User: The target is a recombinase from Actinomycetes, possibly a single domain of it.

Target sequence: MININPKMLPRLDEIEVDLLARRARAEAEGWLGEIEGIDLTLIFLRQKRDQTRRLARVAPIHLGMPGMPTPGEA

Starting antibody Fv, numbered sequentially along each chain: VH: EVQLVESGGGLVQPGGSLRLSCVASGLTISNSAMSWVRQAPGKGLEWVSAIAGPGGITYYSDSVKGRFTISRDSSMNTLYLQMDSLRVEDTAVYFCARMVEYQLGPGLTLPSYIVYWGQGTLVTVSS VL: QSVVTQPPSVSAAPGQKVTISCSGGSFLIELMDVSWYQQLPGTAPKLLIYDNDERASGIPDRFSGSKSGTSATLDITGLQTGDEADYYCGTYDLLHRAGVFGGGTKLTVL

Predicted starting complex, target first:
Amino acid sequence: MININPKMLPRLDEIEVDLLARRARAEAEGWLGEIEGIDLTLIFLRQKRDQTRRLARVAPIHLGMPGMPTPGEA
Amino acid sequence: EVQLVESGGGLVQPGGSLRLSCVASGLTISNSAMSWVRQAPGKGLEWVSAIAGPGGITYYSDSVKGRFTISRDSSMNTLYLQMDSLRVEDTAVYFCARMVEYQLGPGLTLPSYIVYWGQGTLVTVSS
Amino acid sequence: QSVVTQPPSVSAAPGQKVTISCSGGSFLIELMDVSWYQQLPGTAPKLLIYDNDERASGIPDRFSGSKSGTSATLDITGLQTGDEADYYCGTYDLLHRAGVFGGGTKLTVL
Repeated sequence: MININPKMLPRLDEIEVDLLARRARAEAEGWLGEIEGIDLTLIFLRQKRDQTRRLARVAPIHLGMPGMPTPGEA
Repeated sequence: EVQLVESGGGLVQPGGSLRLSCVASGLTISNSAMSWVRQAPGKGLEWVSAIAGPGGITYYSDSVKGRFTISRDSSMNTLYLQMDSLRVEDTAVYFCARMVEYQLGPGLTLPSYIVYWGQGTLVTVSS
Repeated sequence: QSVVTQPPSVSAAPGQKVTISCSGGSFLIELMDVSWYQQLPGTAPKLLIYDNDERASGIPDRFSGSKSGTSATLDITGLQTGDEADYYCGTYDLLHRAGVFGGGTKLTVL
């Protein structure tokens, strides 16, 4: 099971941007093995983001922020 | 109640070959993601290889790629590591391991963490 | 590749707490889930923690895991002499399709 932390949502977007930039370079250089590794990483990242977004939709707005109180239990 | 028992270790010269075996009980190897992990004397753990997914997709560290072959035999419920072109740097205790898989898509899985470990078998590569 | 970094050693007295860190980058630690393994002297490793903070079956709650940013942490409280062991974190490098262990941390209980 992929572990879920809603605080990761903005970080997952930043990591995706970095992966896409690396992918564009790997395409230009013809590094087929690196493209494959990046594509696996993108699949995993997108699944983790998708699961995190589903959790965030059912939780209070405080869920997943470090140091923030959780007014309900989630 | 899961047991993994490795065998086939021993002393071998550089350039030689060995085949390690891992017999499982309490799990079915053909349905399980499996891995080999090694530990050189006095050193840390090093991941070596894995076999996972319904198609038996194999994975290798760069240090062994092209020299080692992981496989499994459902009729014998046994995991193998064929080690060719052995080097002194391959000297280690080799552990058989059962992994959990991430499911990334249809027919696409990825090894994750190790849930069960065998007790290991020693391979010594020396002239 | 290298690396996932752990301190080479830590020590504390019985009853005290230690913290073992496992540091890497965005792809090895921040994105991926971290596991922890205990290797008692002369034995095979065993799983302590998976999915960053989940205890394996039979592991007492004095062992706990956490992760913040690019650093994962194993906390061991109420130290006992039987906790003296090597501790490894583990992750997976999706870019290179390979498992990765930290370098290991030797815990001495003084």

All structures and outcomes here are computed rather than measured, so real binding may differ.

Is light-chain F27V/D33T an upgrade over the starting design for predicted binding?

Advisor: No, it's a predicted downgrade. In the first light-chain binding loop, CDR-L1, F27 rests against target I15, L19 and R22, while D33 contacts target N3 and forms a salt bridge with K48. The variant cannot be placed reliably. Losing either the ring or the charge could be responsible.

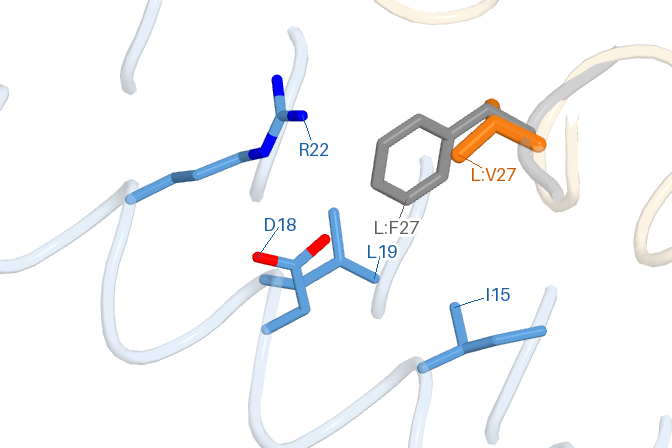
Light-chain F27V overlaid on the earlier pose near target I15, L19 and R22, with the old side chain gray, the new one orange and target residues blue. In every panel, a dashed line is a polar contact in that particular model; a bond that most other predictions lack is treated as absent in the text.

User: Can you tell me whether light-chain L31T improves or worsens modelled binding?

Advisor: It worsens predicted binding greatly. L31, also in CDR-L1, nestles against target F44 and L45, and its backbone hydrogen-bonds to K48. No dependable pose emerges with threonine, which is probably too short and polar for this hydrophobic patch.

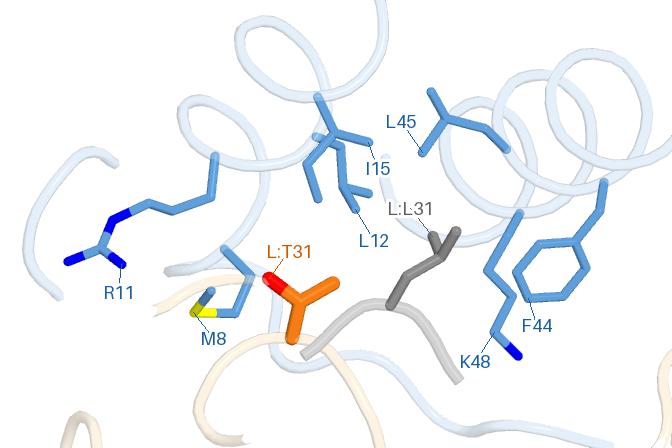
Light-chain L31T among target F44, L45 and K48.

User: Is light-chain L31P neutral as far as computed binding goes?

Advisor: No, it's predicted to be highly detrimental, again leaving the pose uncertain. Proline is nonpolar, but it lacks leucine's reach toward target F44 and L45 and may distort the loop.

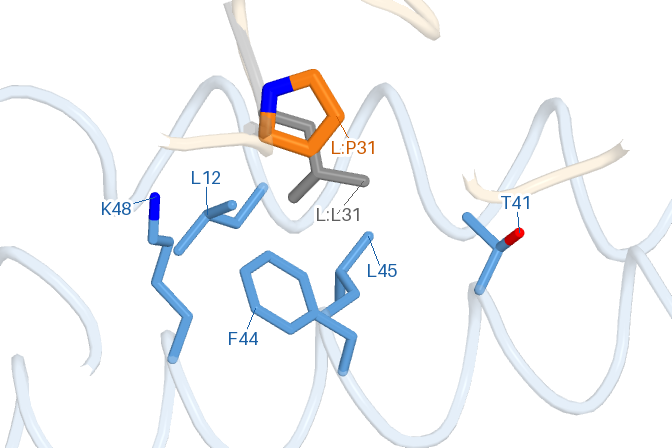
Light-chain L31P overlaid on the earlier pose near target F44, L45 and K48.

User: Would heavy-chain Y102T/L104T be expected to raise or lower binding?

Advisor: Neither; it is predicted to stay about the same, so the starting design stands. In CDR-H3, position 102 loses its contact with target F44, but T104 still touches F44 and hydrogen-bonds to Q47. Heavy-chain L108 also moves against F44, perhaps compensating.

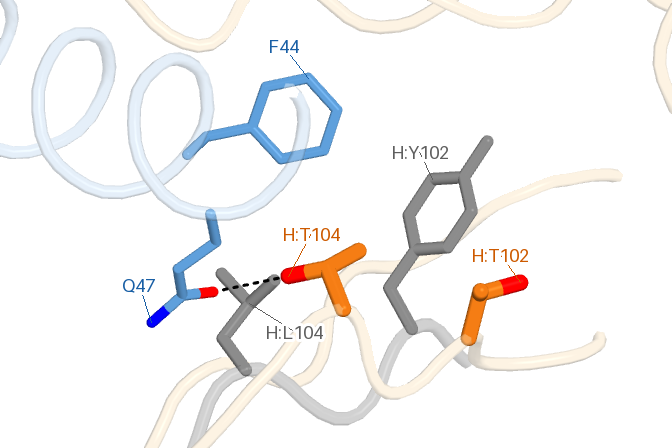
Heavy-chain Y102T/L104T near target F44 and Q47, with the old binder overlaid on the new pose.

User: Is light-chain D33N an upgrade?

Advisor: No, it's a predicted downgrade, with no trustworthy pose. Asparagine keeps aspartate's size but drops its charge, which suggests that the salt bridge to target K48 matters.

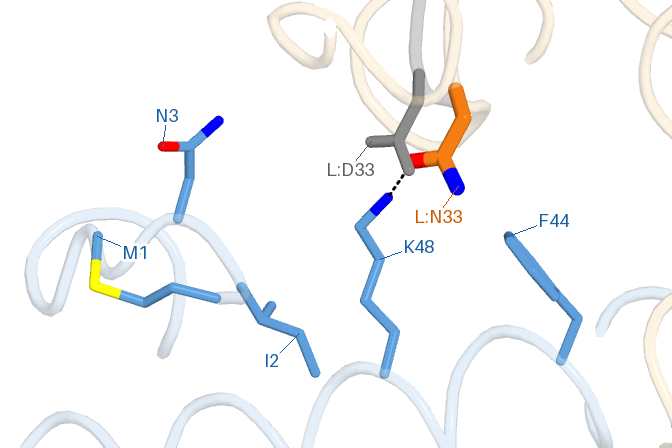
Light-chain D33N near target N3 and K48.

User: Does light-chain S26T improve or worsen modelled binding?

Advisor: It improves predicted binding and becomes the best design so far. Like serine, this CDR-L1 threonine hydrogen-bonds to target R11 and lies against I15. Its extra methyl may fit more snugly or steady the loop, though the contacts show no difference.

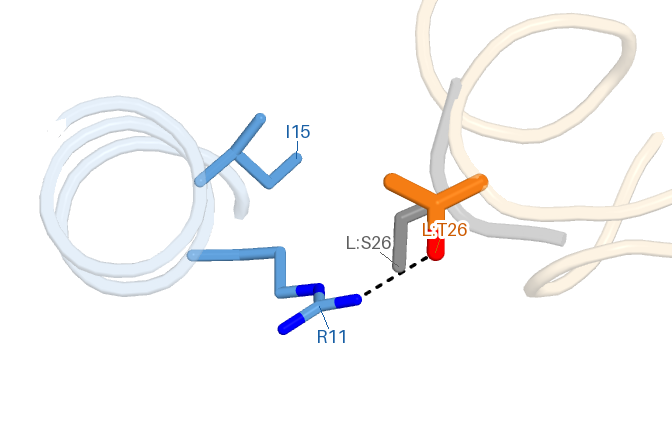
Light-chain S26T beside target R11 and I15.

User: Is heavy-chain G105R/L110V a neutral change?

Advisor: No, it's predicted to be beneficial, and both edits carry forward. Neither CDR-H3 position had a consistent target contact before. Now R105 grazes target I43 and V110 grazes L40. Such faint contacts explain little, and neither edit can be credited alone.

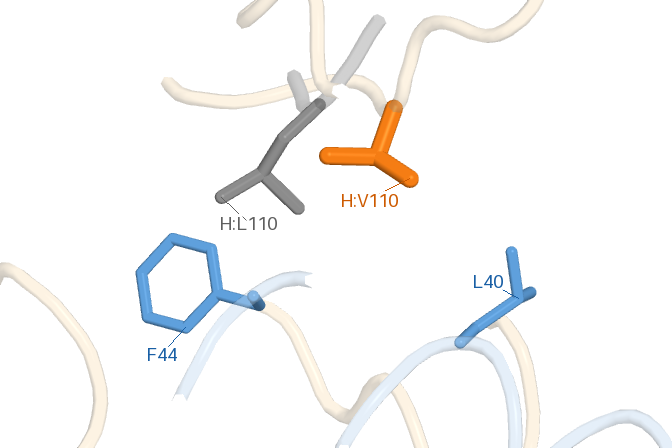
Heavy-chain L110V near target L40 and F44.

User: Relative to the best design so far, would light-chain L95Y be expected to raise or lower binding?

Advisor: It is predicted to lower it sharply. L95 in CDR-L3 sits against target I38, whereas tyrosine meets E34 and G37 instead. Light-chain R97 also loses its hydrogen bond to the backbone of target G33. The ring may be too bulky for leucine's place.

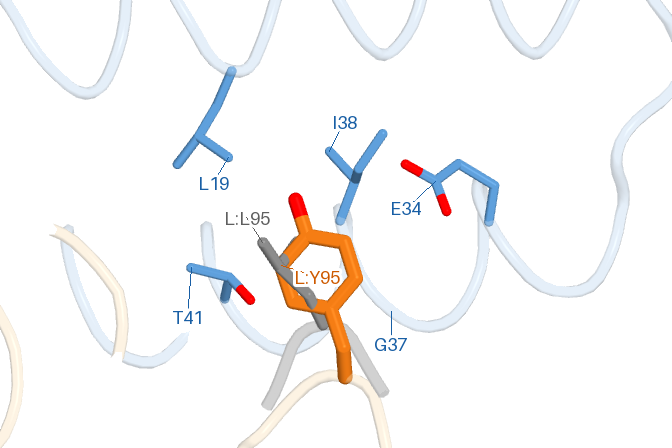
Light-chain L95Y near target E34, G37 and I38.

User: Is heavy-chain E101D an upgrade?

Advisor: No, it's predicted to be a sideways move and isn't kept. E101 in CDR-H3 has no lasting target contact, and aspartate only brushes target G72, so shortening this acid seems to matter little.

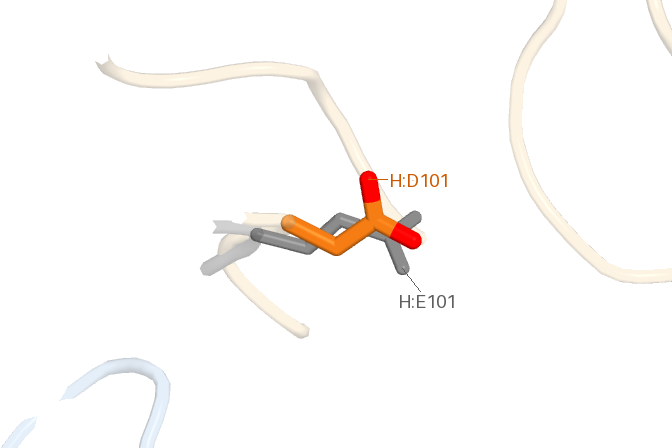
Heavy-chain E101D, with no target residue close enough to draw.

User: Does heavy-chain S112R with light-chain D33E improve or worsen computed binding?

Advisor: The pair improves predicted binding, giving a new best design so far. Heavy-chain S112 in CDR-H3 had no stable contact, while the longer arginine hydrogen-bonds to the backbone of target M1. Light-chain E33 preserves the salt bridge to target K48. Either edit could supply the gain.

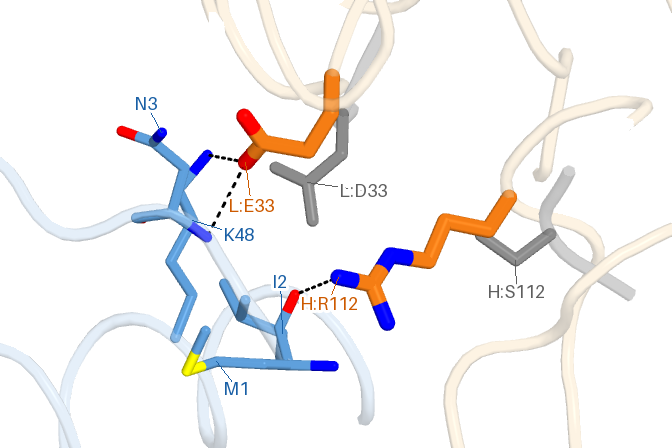
Light-chain D33E and heavy-chain S112R near target M1, N3 and K48.

User: Is heavy-chain V110I with light-chain D51T neutral?

Advisor: No, it's predicted to be detrimental. Heavy-chain I110 adds target F44 to valine's contact with L40, and heavy-chain Y102 gains a hydrogen bond to target Q47. But light-chain position 51, in CDR-L2, trades its backbone hydrogen bond to target N3 for a glancing touch on M1, and light-chain E33 loses its salt bridge. Those losses may outweigh the gains.

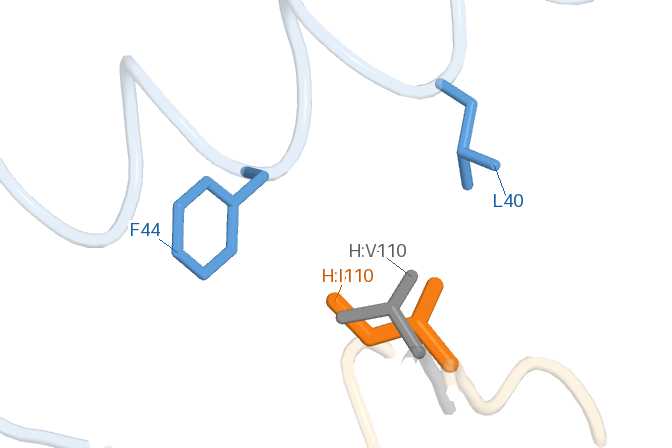
Heavy-chain V110I beside target L40 and F44.

User: Would light-chain L31S/E33G be predicted to raise or lower binding?

Advisor: It is expected to lower it greatly, and no reliable pose remains. The edits remove both the leucine against target F44 and L45 and the acid paired with K48. Earlier designs suggest that each loss hurts.

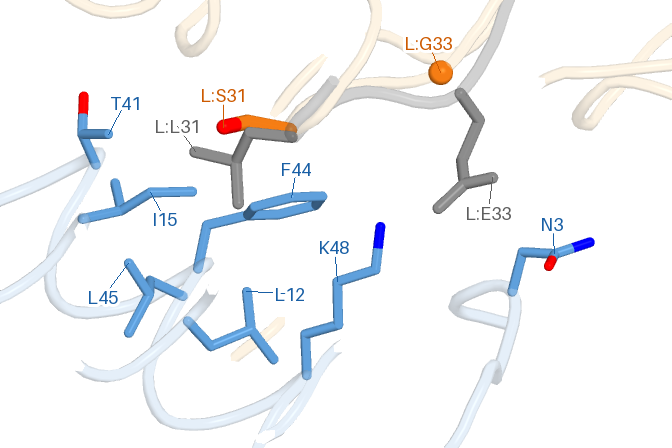
Light-chain L31S/E33G overlaid on the earlier pose near target F44, L45 and K48.

User: Is heavy-chain L104Y with light-chain L94F an upgrade?

Advisor: No, it's a large predicted downgrade. Light-chain F94 in CDR-L3 keeps leucine's contacts with target L40, T41 and F44. Heavy-chain Y104 retains target F44 but loses I43 and the hydrogen bond to Q47. Heavy-chain Y102 and V110 and light-chain R97 also lose contacts, so one or both rings may crowd this helix.

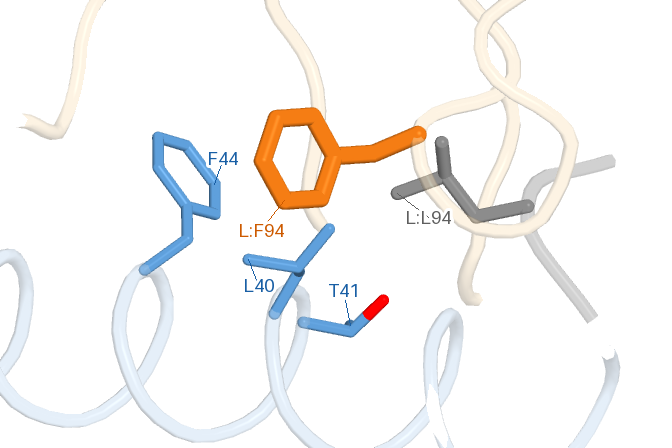
Light-chain L94F against target L40, T41 and F44.

User: Does light-chain L31W/R97K improve or worsen modelled binding?

Advisor: It worsens predicted binding greatly, and the pose is unresolved. Tryptophan may overfill leucine's place beside target F44 and L45. In CDR-L3, lysine keeps the charge R97 uses to pair with target E36, but may not reproduce its hydrogen bond to G33. The effects can't be separated.

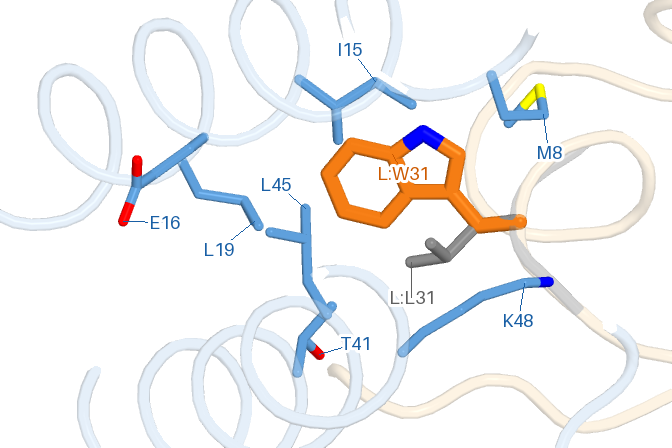
Light-chain L31W overlaid on the earlier pose near target I15, L45 and K48.

User: Is heavy-chain V110Q with light-chain E30L neutral?

Advisor: No, it's predicted to be highly detrimental. Light-chain E30 in CDR-L1 forms a salt bridge with target R11, whereas leucine simply leans on M8. Polar heavy-chain Q110 only skims target L40, and contacts with target R22, L40 and I43 disappear elsewhere. Both edits plausibly mismatch their partners' chemistry.

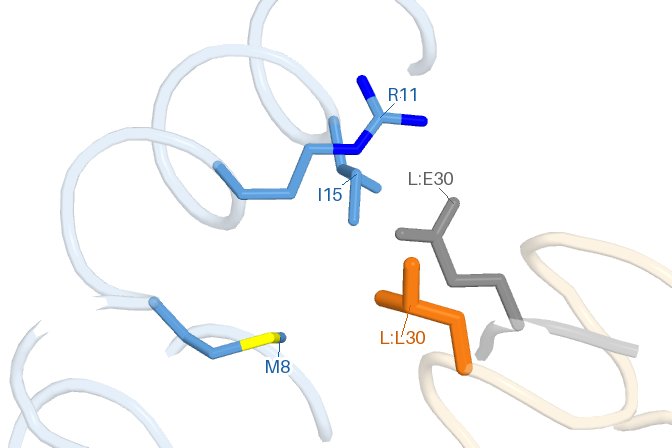
Light-chain E30L near target M8, R11 and I15.

User: Would light-chain E30H/R97L be expected to raise or lower binding?

Advisor: It is predicted to lower it sharply, with no convincing pose. Mostly neutral histidine and nonpolar leucine cannot sustain the salt bridges to target R11 and E36, a likely cause, though their shares are unknown.

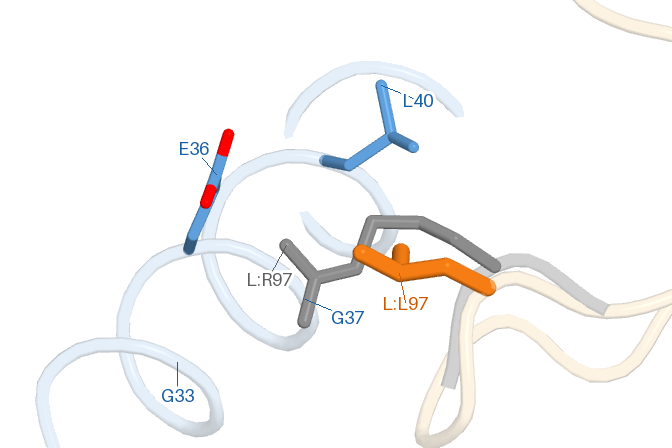
Light-chain R97L overlaid on the earlier pose near target G33, E36 and L40.

User: Which design is best overall, and what does this target want?

Advisor: The best combines light-chain S26T/D33E with heavy-chain G105R/L110V/S112R. Its modelled interface is confident, and it is predicted to bind far better than the start.

Final sequence: VH: EVQLVESGGGLVQPGGSLRLSCVASGLTISNSAMSWVRQAPGKGLEWVSAIAGPGGITYYSDSVKGRFTISRDSSMNTLYLQMDSLRVEDTAVYFCARMVEYQLRPGLTVPRYIVYWGQGTLVTVSS VL: QSVVTQPPSVSAAPGQKVTISCSGGTFLIELMEVSWYQQLPGTAPKLLIYDNDERASGIPDRFSGSKSGTSATLDITGLQTGDEADYYCGTYDLLHRAGVFGGGTKLTVL

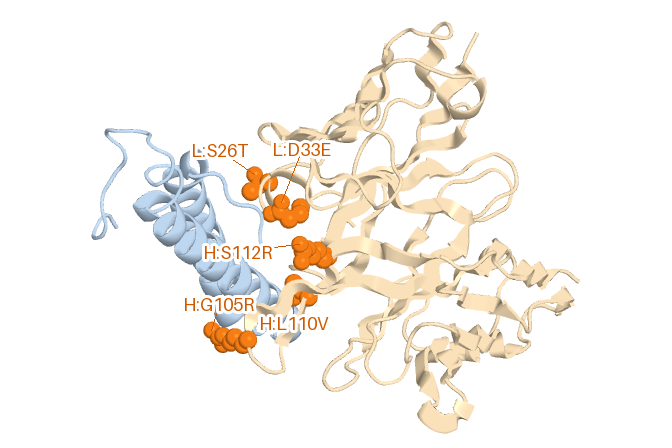
The final complex, with the target pale blue, the binder pale orange and side chains changed from the start as orange spheres.

The predictions favor hydrophobic side chains of the right size along the target's helices: light-chain L31 against target F44 and L45, and light-chain L95 against target I38, each sensitive to a single edit. Light-chain F27 covers target I15 and L19, and light-chain L94 covers target L40, T41 and F44, though neither was edited alone.

Around these, they favor complementary charges: an acid at light-chain 33 for target K48 and, on evidence from paired edits, light-chain E30 for target R11 and light-chain R97 for target E36. Threonine is preferred to serine at light-chain 26. CDR-H3 appears more tolerant, with heavy-chain R105, V110 and R112 each appearing in a favorable pair.

The predictions argue against replacing light-chain L31, removing those charges, or putting aromatic rings in place of the interface leucines.